# Mutating a minibinder against a 4Fe-4S dicluster protein

A proline, directly after a cysteine in a loop, is the landmark of this site on a 4Fe-4S dicluster domain-containing protein from the Terrabacteria group. Around it lie nonpolar and acidic residues, which a 90-residue minibinder faces with its helices 3 and 4. Every structure and binding change here is a computer prediction, not a laboratory observation.

Target sequence: MYYVTVDIDLCEACGDCVATCPNDAFVMSETDGKEHAEFVGDDDCIGCESCVAVCPTGALTLVEM

Starting binder: GFAKDLIKRAKAGDKDGAADDNRAEANRIIDAVNKAGSGSVEAVVHANRDLIMEHVDELKAADDAEERAIIIMLIMEIVKIIKEYRKANN

The predicted pose of the binder on its target:
Amino acid sequence: MYYVTVDIDLCEACGDCVATCPNDAFVMSETDGKEHAEFVGDDDCIGCESCVAVCPTGALTLVEM
Amino acid sequence: GFAKDLIKRAKAGDKDGAADDNRAEANRIIDAVNKAGSGSVEAVVHANRDLIMEHVDELKAADDAEERAIIIMLIMEIVKIIKEYRKANN
């Protein structure tokens, strides 16, 4: 089982993780006026790491449970 | 491997051929899943996982901007094919 965390401070809201996820496990969200990616793919993540690899700031971390 | 060969070809100037072969492999995998009679969206995504991960491994190892851009393009094309399949097959 896999899960991805998003560091809101590092996220630049580029949307690349949303575009690269084959299971659409991310949405763009807003916290305190700052746009960022949000992981919503509970049980859908296949652990391919494409989102982590494409992220320009390293805001995403894959966790295997 | 497959991904490494495509990246090498693209850097050598055959970007169009590399992209064509990349898309052909993703579609071939989808076709194989459909012929096996299990053409669910979940099966298509899982069957393409190894292809995606080959490119991701190369992206992790890449050390120049041109190579990174090529690999990201190749990953995005595979994912686009999968998402189009999901849309067409709900």

Each design is compared with the parent sequence, meaning the best one up to that point. Mutations are always in the binder.

## Design 1: L to M at position 59

What does a more flexible side chain do here in helix 3?

Result: It is predicted to bind worse and is not kept. Binder L59 rests against target A53 and V54, whereas the mutant cannot be placed reliably. Methionine is also nonpolar, so these contacts offer no clear explanation.

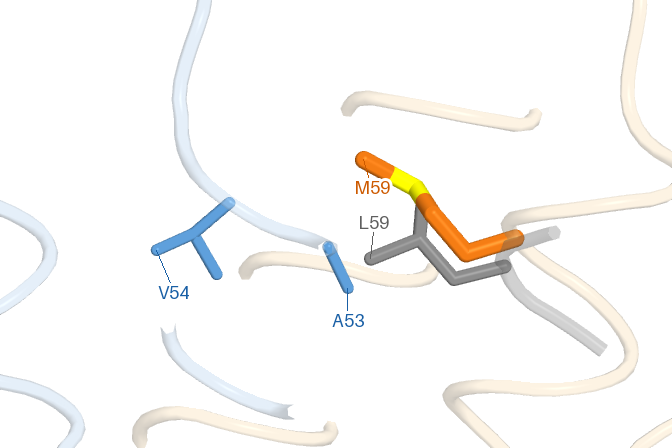
L to M at position 59 beside target A53 and V54, with the old side chain gray, the new one orange and target residues blue. Only one of the repeated predictions is pictured each time, with dashes for its possible hydrogen bonds; the text counts only contacts that most of the models share.

## Design 2: A to K at position 65

Does a positive charge here in helix 4 matter?

Result: Predicted binding is essentially unchanged, and the parent sequence stays. Neither side chain makes lasting contact with the target, which probably explains the indifference.

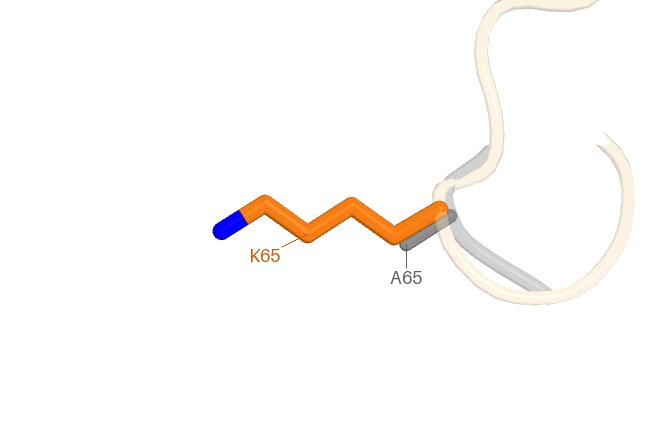
A to K at position 65, with no target residue near enough to draw.

## Design 3: L to N at position 59, K to V at 60, K to R at 83, R to I at 86

What happens when both helices change together?

Result: The calculation strongly disfavors the set, which is dropped without a credible pose. In the parent, binder K60 pairs with target E49, and binder R86 with target D24. Valine and isoleucine cannot form those salt bridges, and N59 puts a polar group in a nonpolar contact. Any of these could contribute.

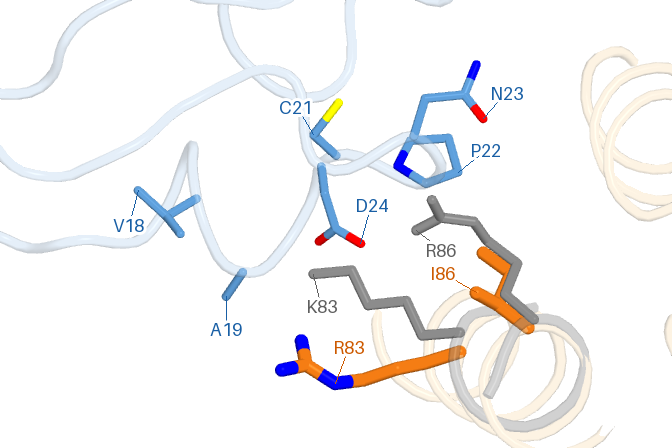
K to R at position 83 and R to I at 86, overlaid on the parent pose near target V18, A19 and C21 to D24.

## Design 4: V to P at position 45, V to I at 56, L to Q at 59, V to K at 79

How does replacing these nonpolar residues play out?

Result: The design comes out far behind in the prediction, has no dependable pose and is discarded. Binder V45 and V79 normally flank target P22. Proline may distort helix 3, and lysine may bury a charge, but neither effect is isolated.

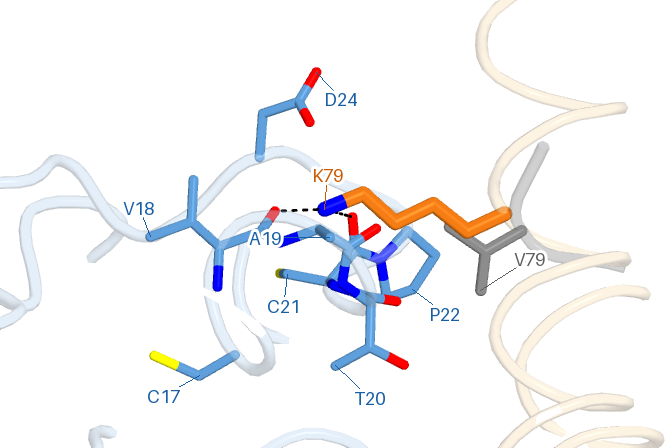
V to K at position 79 near target C17 to P22 and D24.

## Design 5: V to I at position 79

What does one extra carbon do in helix 4?

Result: The calculation rates it about level, so V79 remains. Both side chains lie against target T20 and P22, suggesting that either branched, nonpolar residue fits.

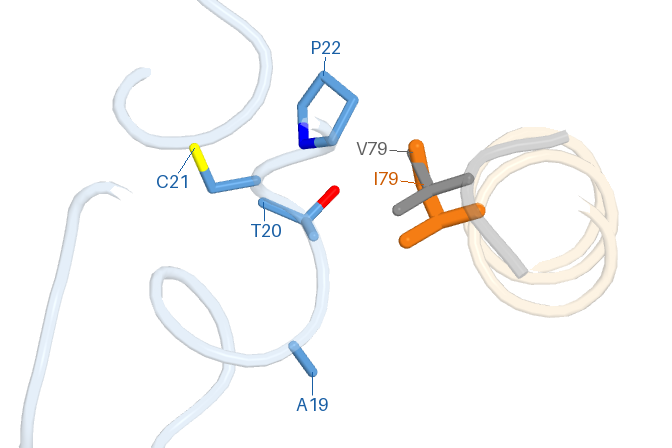
V to I at position 79 beside target A19 to P22.

## Design 6: I to T at position 72

How does a smaller, polar residue fare in helix 4?

Result: The mutation is computed to be favorable and gives the new parent sequence. Binder I72 sits against target V54, which T72 only grazes. Binder K60 gains side-chain packing with target E49, while binder K83 loses its hydrogen bond to the target C21 backbone. These shifts do not clearly explain the gain.

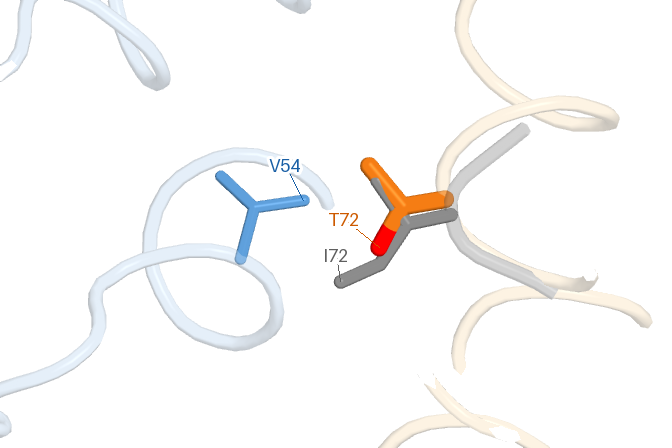
I to T at position 72 beside target V54.

## Design 7: I to L at position 75

Does moving a side-chain branch matter in helix 4?

Result: Predicted binding holds steady, and I75 is retained. Isoleucine brushes target T20 and S50. Leucine also skims V54, and binder V45 gains contact with target N23. The touch at 75 may be too light for shape to count.

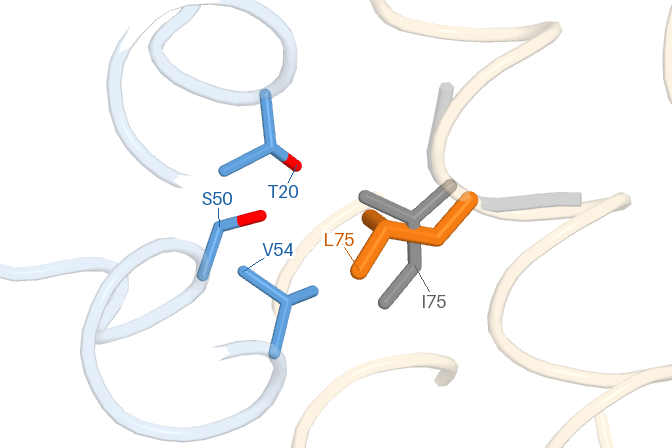
I to L at position 75 near target T20, S50 and V54.

## Design 8: M to K at position 76, K to R at 83

What follows from putting these basic residues in helix 4?

Result: The pair is predicted to boost binding and enters the parent sequence. Binder M76 touches target D16, A19 and T20. K76 keeps the A19 contact and forms a salt bridge with D16. Binder R83 preserves the salt bridge to target D24 and the hydrogen bond to the V18 backbone, but loses the one to A19.

Nearby, binder V79 gains contact with target C21, while binder I82 eases away from target P22. The new charge pair is a plausible source of the gain, although neither mutation is tested alone.

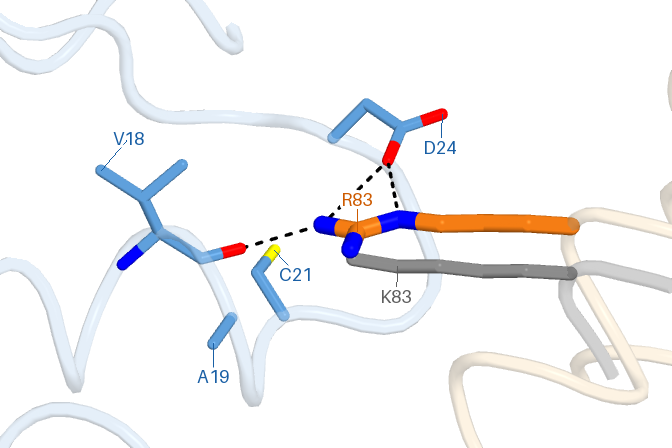
K to R at position 83 near target V18, A19, C21 and D24.

## Design 9: I to M at position 52, R to Q at 68, V to I at 79, R to Q at 86

What is the effect of two nonpolar swaps and two fewer charges?

Result: Binding is predicted to be much worse, no trustworthy pose emerges, and the parent stands. Binder R86 hydrogen-bonds to target N23 and the P22 backbone and pairs with D24, a charge match glutamine cannot supply. Binder R68's hydrogen bond to the target A53 backbone and binder I52's fit against target P22 and C48 are also at stake. I79 is a less likely cause, being neutral in design 5.

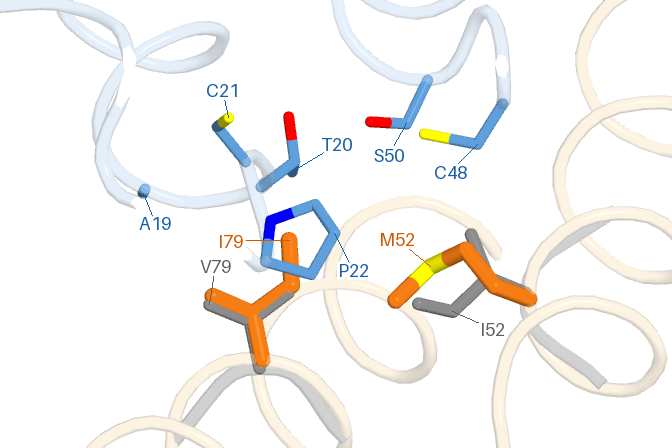
V to I at position 79 and I to M at 52, overlaid on the parent pose near target A19 to P22, C48 and S50.

## Design 10: H to Q at position 46, V to S at 56, R to Y at 68, I to F at 75

How does a set that includes two aromatic residues fare?

Result: It is computed to be highly unfavorable and is set aside, its placement uncertain. Binder H46 has no lasting target contact, but binder V56 covers target E49 and S50, and serine offers less surface. Rings at 68 and 75 might also crowd target A53 and T20.

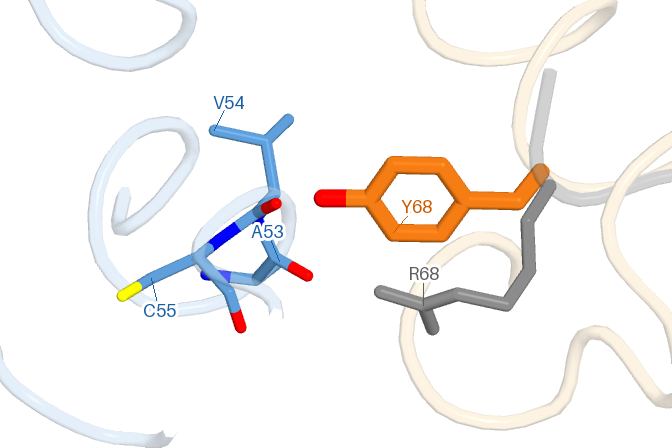
R to Y at position 68, overlaid on the parent pose near target A53, V54 and C55.

## Design 11: L to M at position 59

What does this mutation do in the current parent sequence?

Result: This time the prediction is about even, and L59 stays. Methionine keeps leucine's contacts with target A53 and V54. Binder T72 and I75 gain contact with target V54 and S50 respectively, while binder V45 loses target N23. The contrast with design 1 suggests that the surrounding sequence matters.

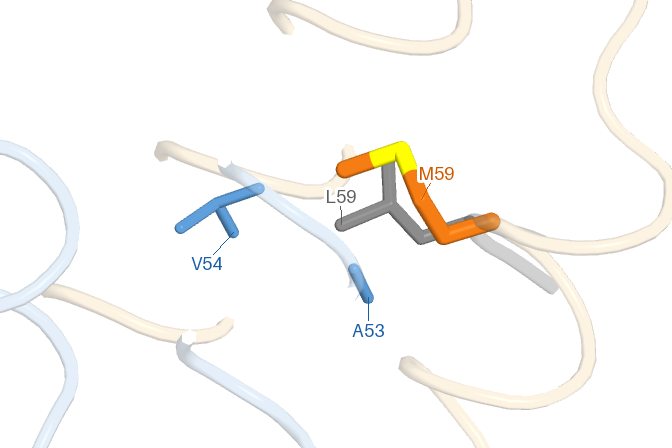
L to M at position 59 beside target A53 and V54.

## Design 12: R to V at position 49

What happens when a long, charged residue in helix 3 becomes short and nonpolar?

Result: The calculation shows no real preference, so R49 remains. Arginine lies along target I46 and hydrogen-bonds to its backbone. Valine loses that bond but touches both I46 and P22, perhaps compensating. Binder V45 loses target P22 and N23, and binder I52 loses target C48.

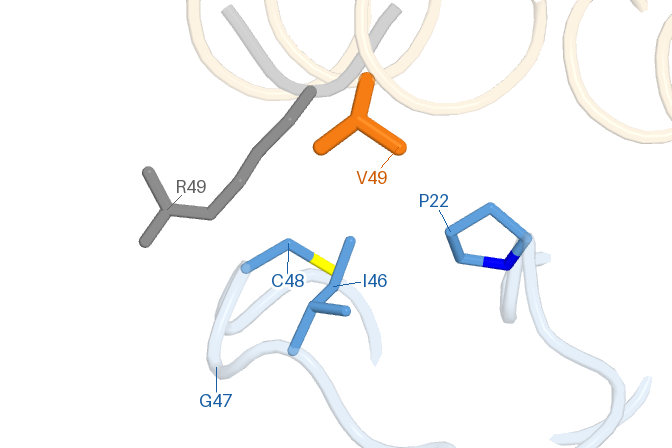
R to V at position 49 near target P22 and I46 to C48.

## Design 13: I to N at position 75, V to F at 79, I to S at 82, R to H at 83

How does the binder respond to remodelling helix 4?

Result: The mutations are predicted to diminish binding sharply and are rejected, with no reliable complex to inspect. Phenylalanine may be too bulky where binder V79 meets target T20, C21 and P22. Histidine, shorter and mostly neutral, probably cannot replace binder R83's salt bridge to target D24. N75 and S82 also remove nonpolar surface.

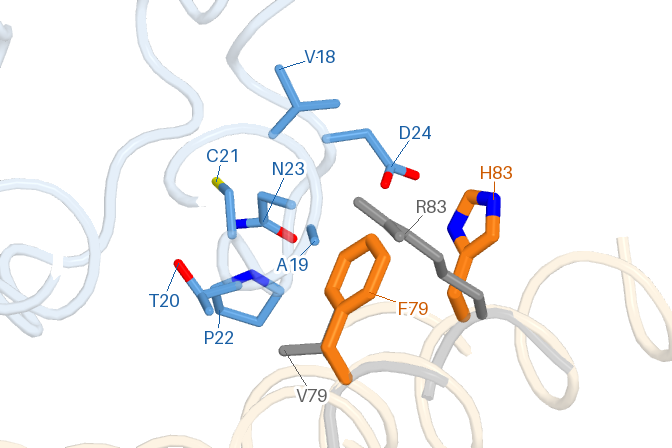
V to F at position 79 and R to H at 83, overlaid on the parent pose near target V18 to D24.

## Design 14: R to A at position 49, M to S at 53, L to F at 59, I to A at 75

What comes of shrinking three side chains and enlarging another?

Result: The calculation heavily disfavors this design and finds no convincing pose, so the parent is kept. Smaller binder residues at 49, 53 and 75 would cover less of target I46, C48 and T20, while F59 may crowd target A53 and V54. Their effects cannot be separated.

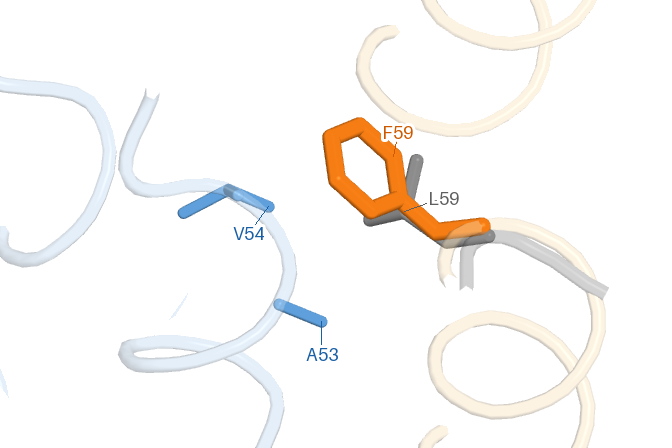
L to F at position 59, overlaid on the parent pose beside target A53 and V54.

## Design 15: D to E at position 16, M to I at 53, L to M at 59, I to L at 75

What do these like-for-like swaps do together?

Result: The design comes out ahead in the prediction and becomes the parent sequence. Binder position 16, in helix 2, makes no lasting contact either way. The others keep their target partners: 53 meets C48, 59 meets A53 and V54, and 75 meets T20.

Binder V56, T72 and R83 gain contact with target A53, V54 and A19 respectively, while binder R68 loses its hydrogen bond to target A53. A snugger overall fit may explain the gain, but no single mutation can be credited.

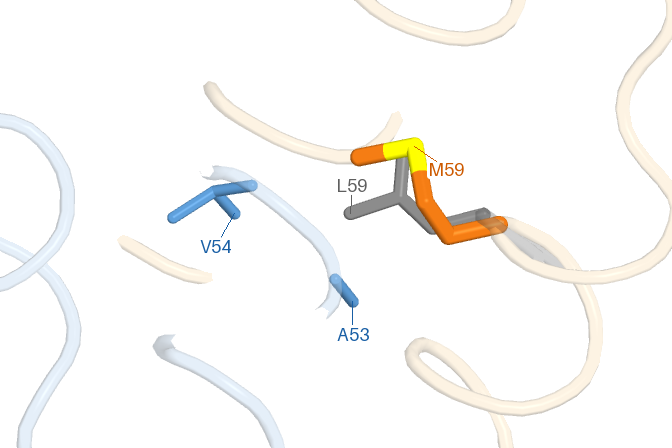
L to M at position 59 next to target A53 and V54.

## Design 16: V to W at position 45, R to Q at 49, I to Q at 52, V to A at 56

How does the binder respond to remodelling helix 3?

Result: It is predicted to bind far worse, lacks a well-defined pose and is not adopted. Tryptophan may overfill binder V45's place against target P22, N23 and I46. Q49 shortens the reach toward target I46, Q52 brings polarity to target P22 and C48, and A56 offers less cover for target E49, S50 and A53.

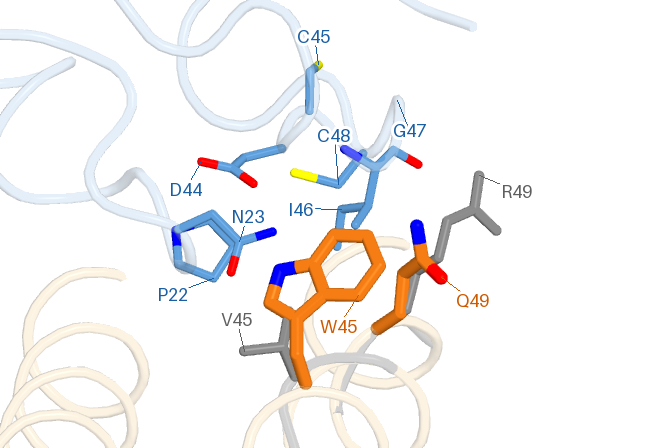
V to W at position 45 and R to Q at 49, overlaid on the parent pose near target P22, N23 and D44 to C48.

## Design 17: R to L at position 49

How does leucine compare with arginine here in helix 3?

Result: The mutation is computed to be strongly unfavorable, with no secure placement, and R49 stays. Leucine cannot make arginine's hydrogen bond to the target I46 backbone, but neither can valine, which is neutral in design 12. Side-chain shape or the changed parent may matter, and the contacts do not settle which.

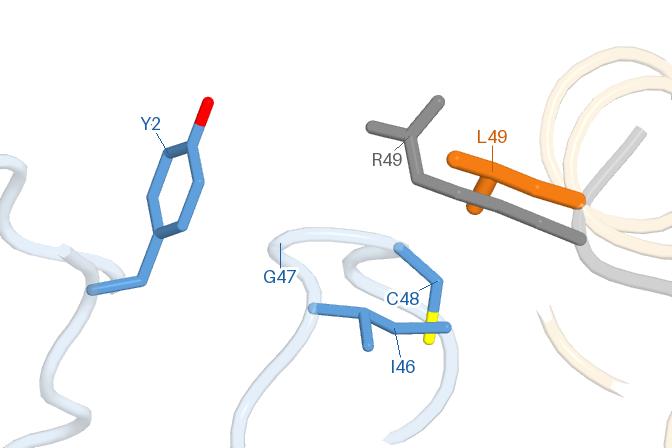
R to L at position 49 near target Y2 and I46 to C48.

## The final design

Design 15 is the best overall, carrying the mutations from designs 6, 8 and 15. It is predicted to bind far better than the starting binder, with a confidently modelled interface.

Final binder: GFAKDLIKRAKAGDKEGAADDNRAEANRIIDAVNKAGSGSVEAVVHANRDLIIEHVDEMKAADDAEERAIITMLLKEIVKIIREYRKANN

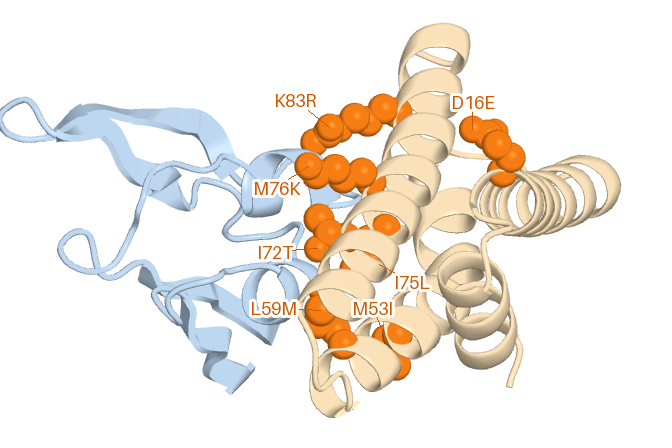
The final complex, with the target pale blue, the binder pale orange and side chains that differ from the start as orange spheres.

## What this target wants from a binder

The predictions favor a center of nonaromatic, nonpolar side chains. Binder V45, I52 and V79 surround target P22, I53 meets target C48, and V56 and M59 cover target E49, S50, A53 and V54. At the margin, leucine or isoleucine suits binder position 75, and the smaller threonine is favored over isoleucine at 72.

Around this center, the predictions favor long, basic side chains: binder K60 for target E49, K76 for target D16, and R83 and R86 for target D24. Arginine at binder position 49 reaches the target I46 backbone, and valine is tolerated there in one parent.

The calculations argue against leucine at 49. They also disfavor sets that remove the basic residues or put aromatic, polar or very small side chains in the center, though those warnings come from combined mutations and cannot be pinned on individual positions.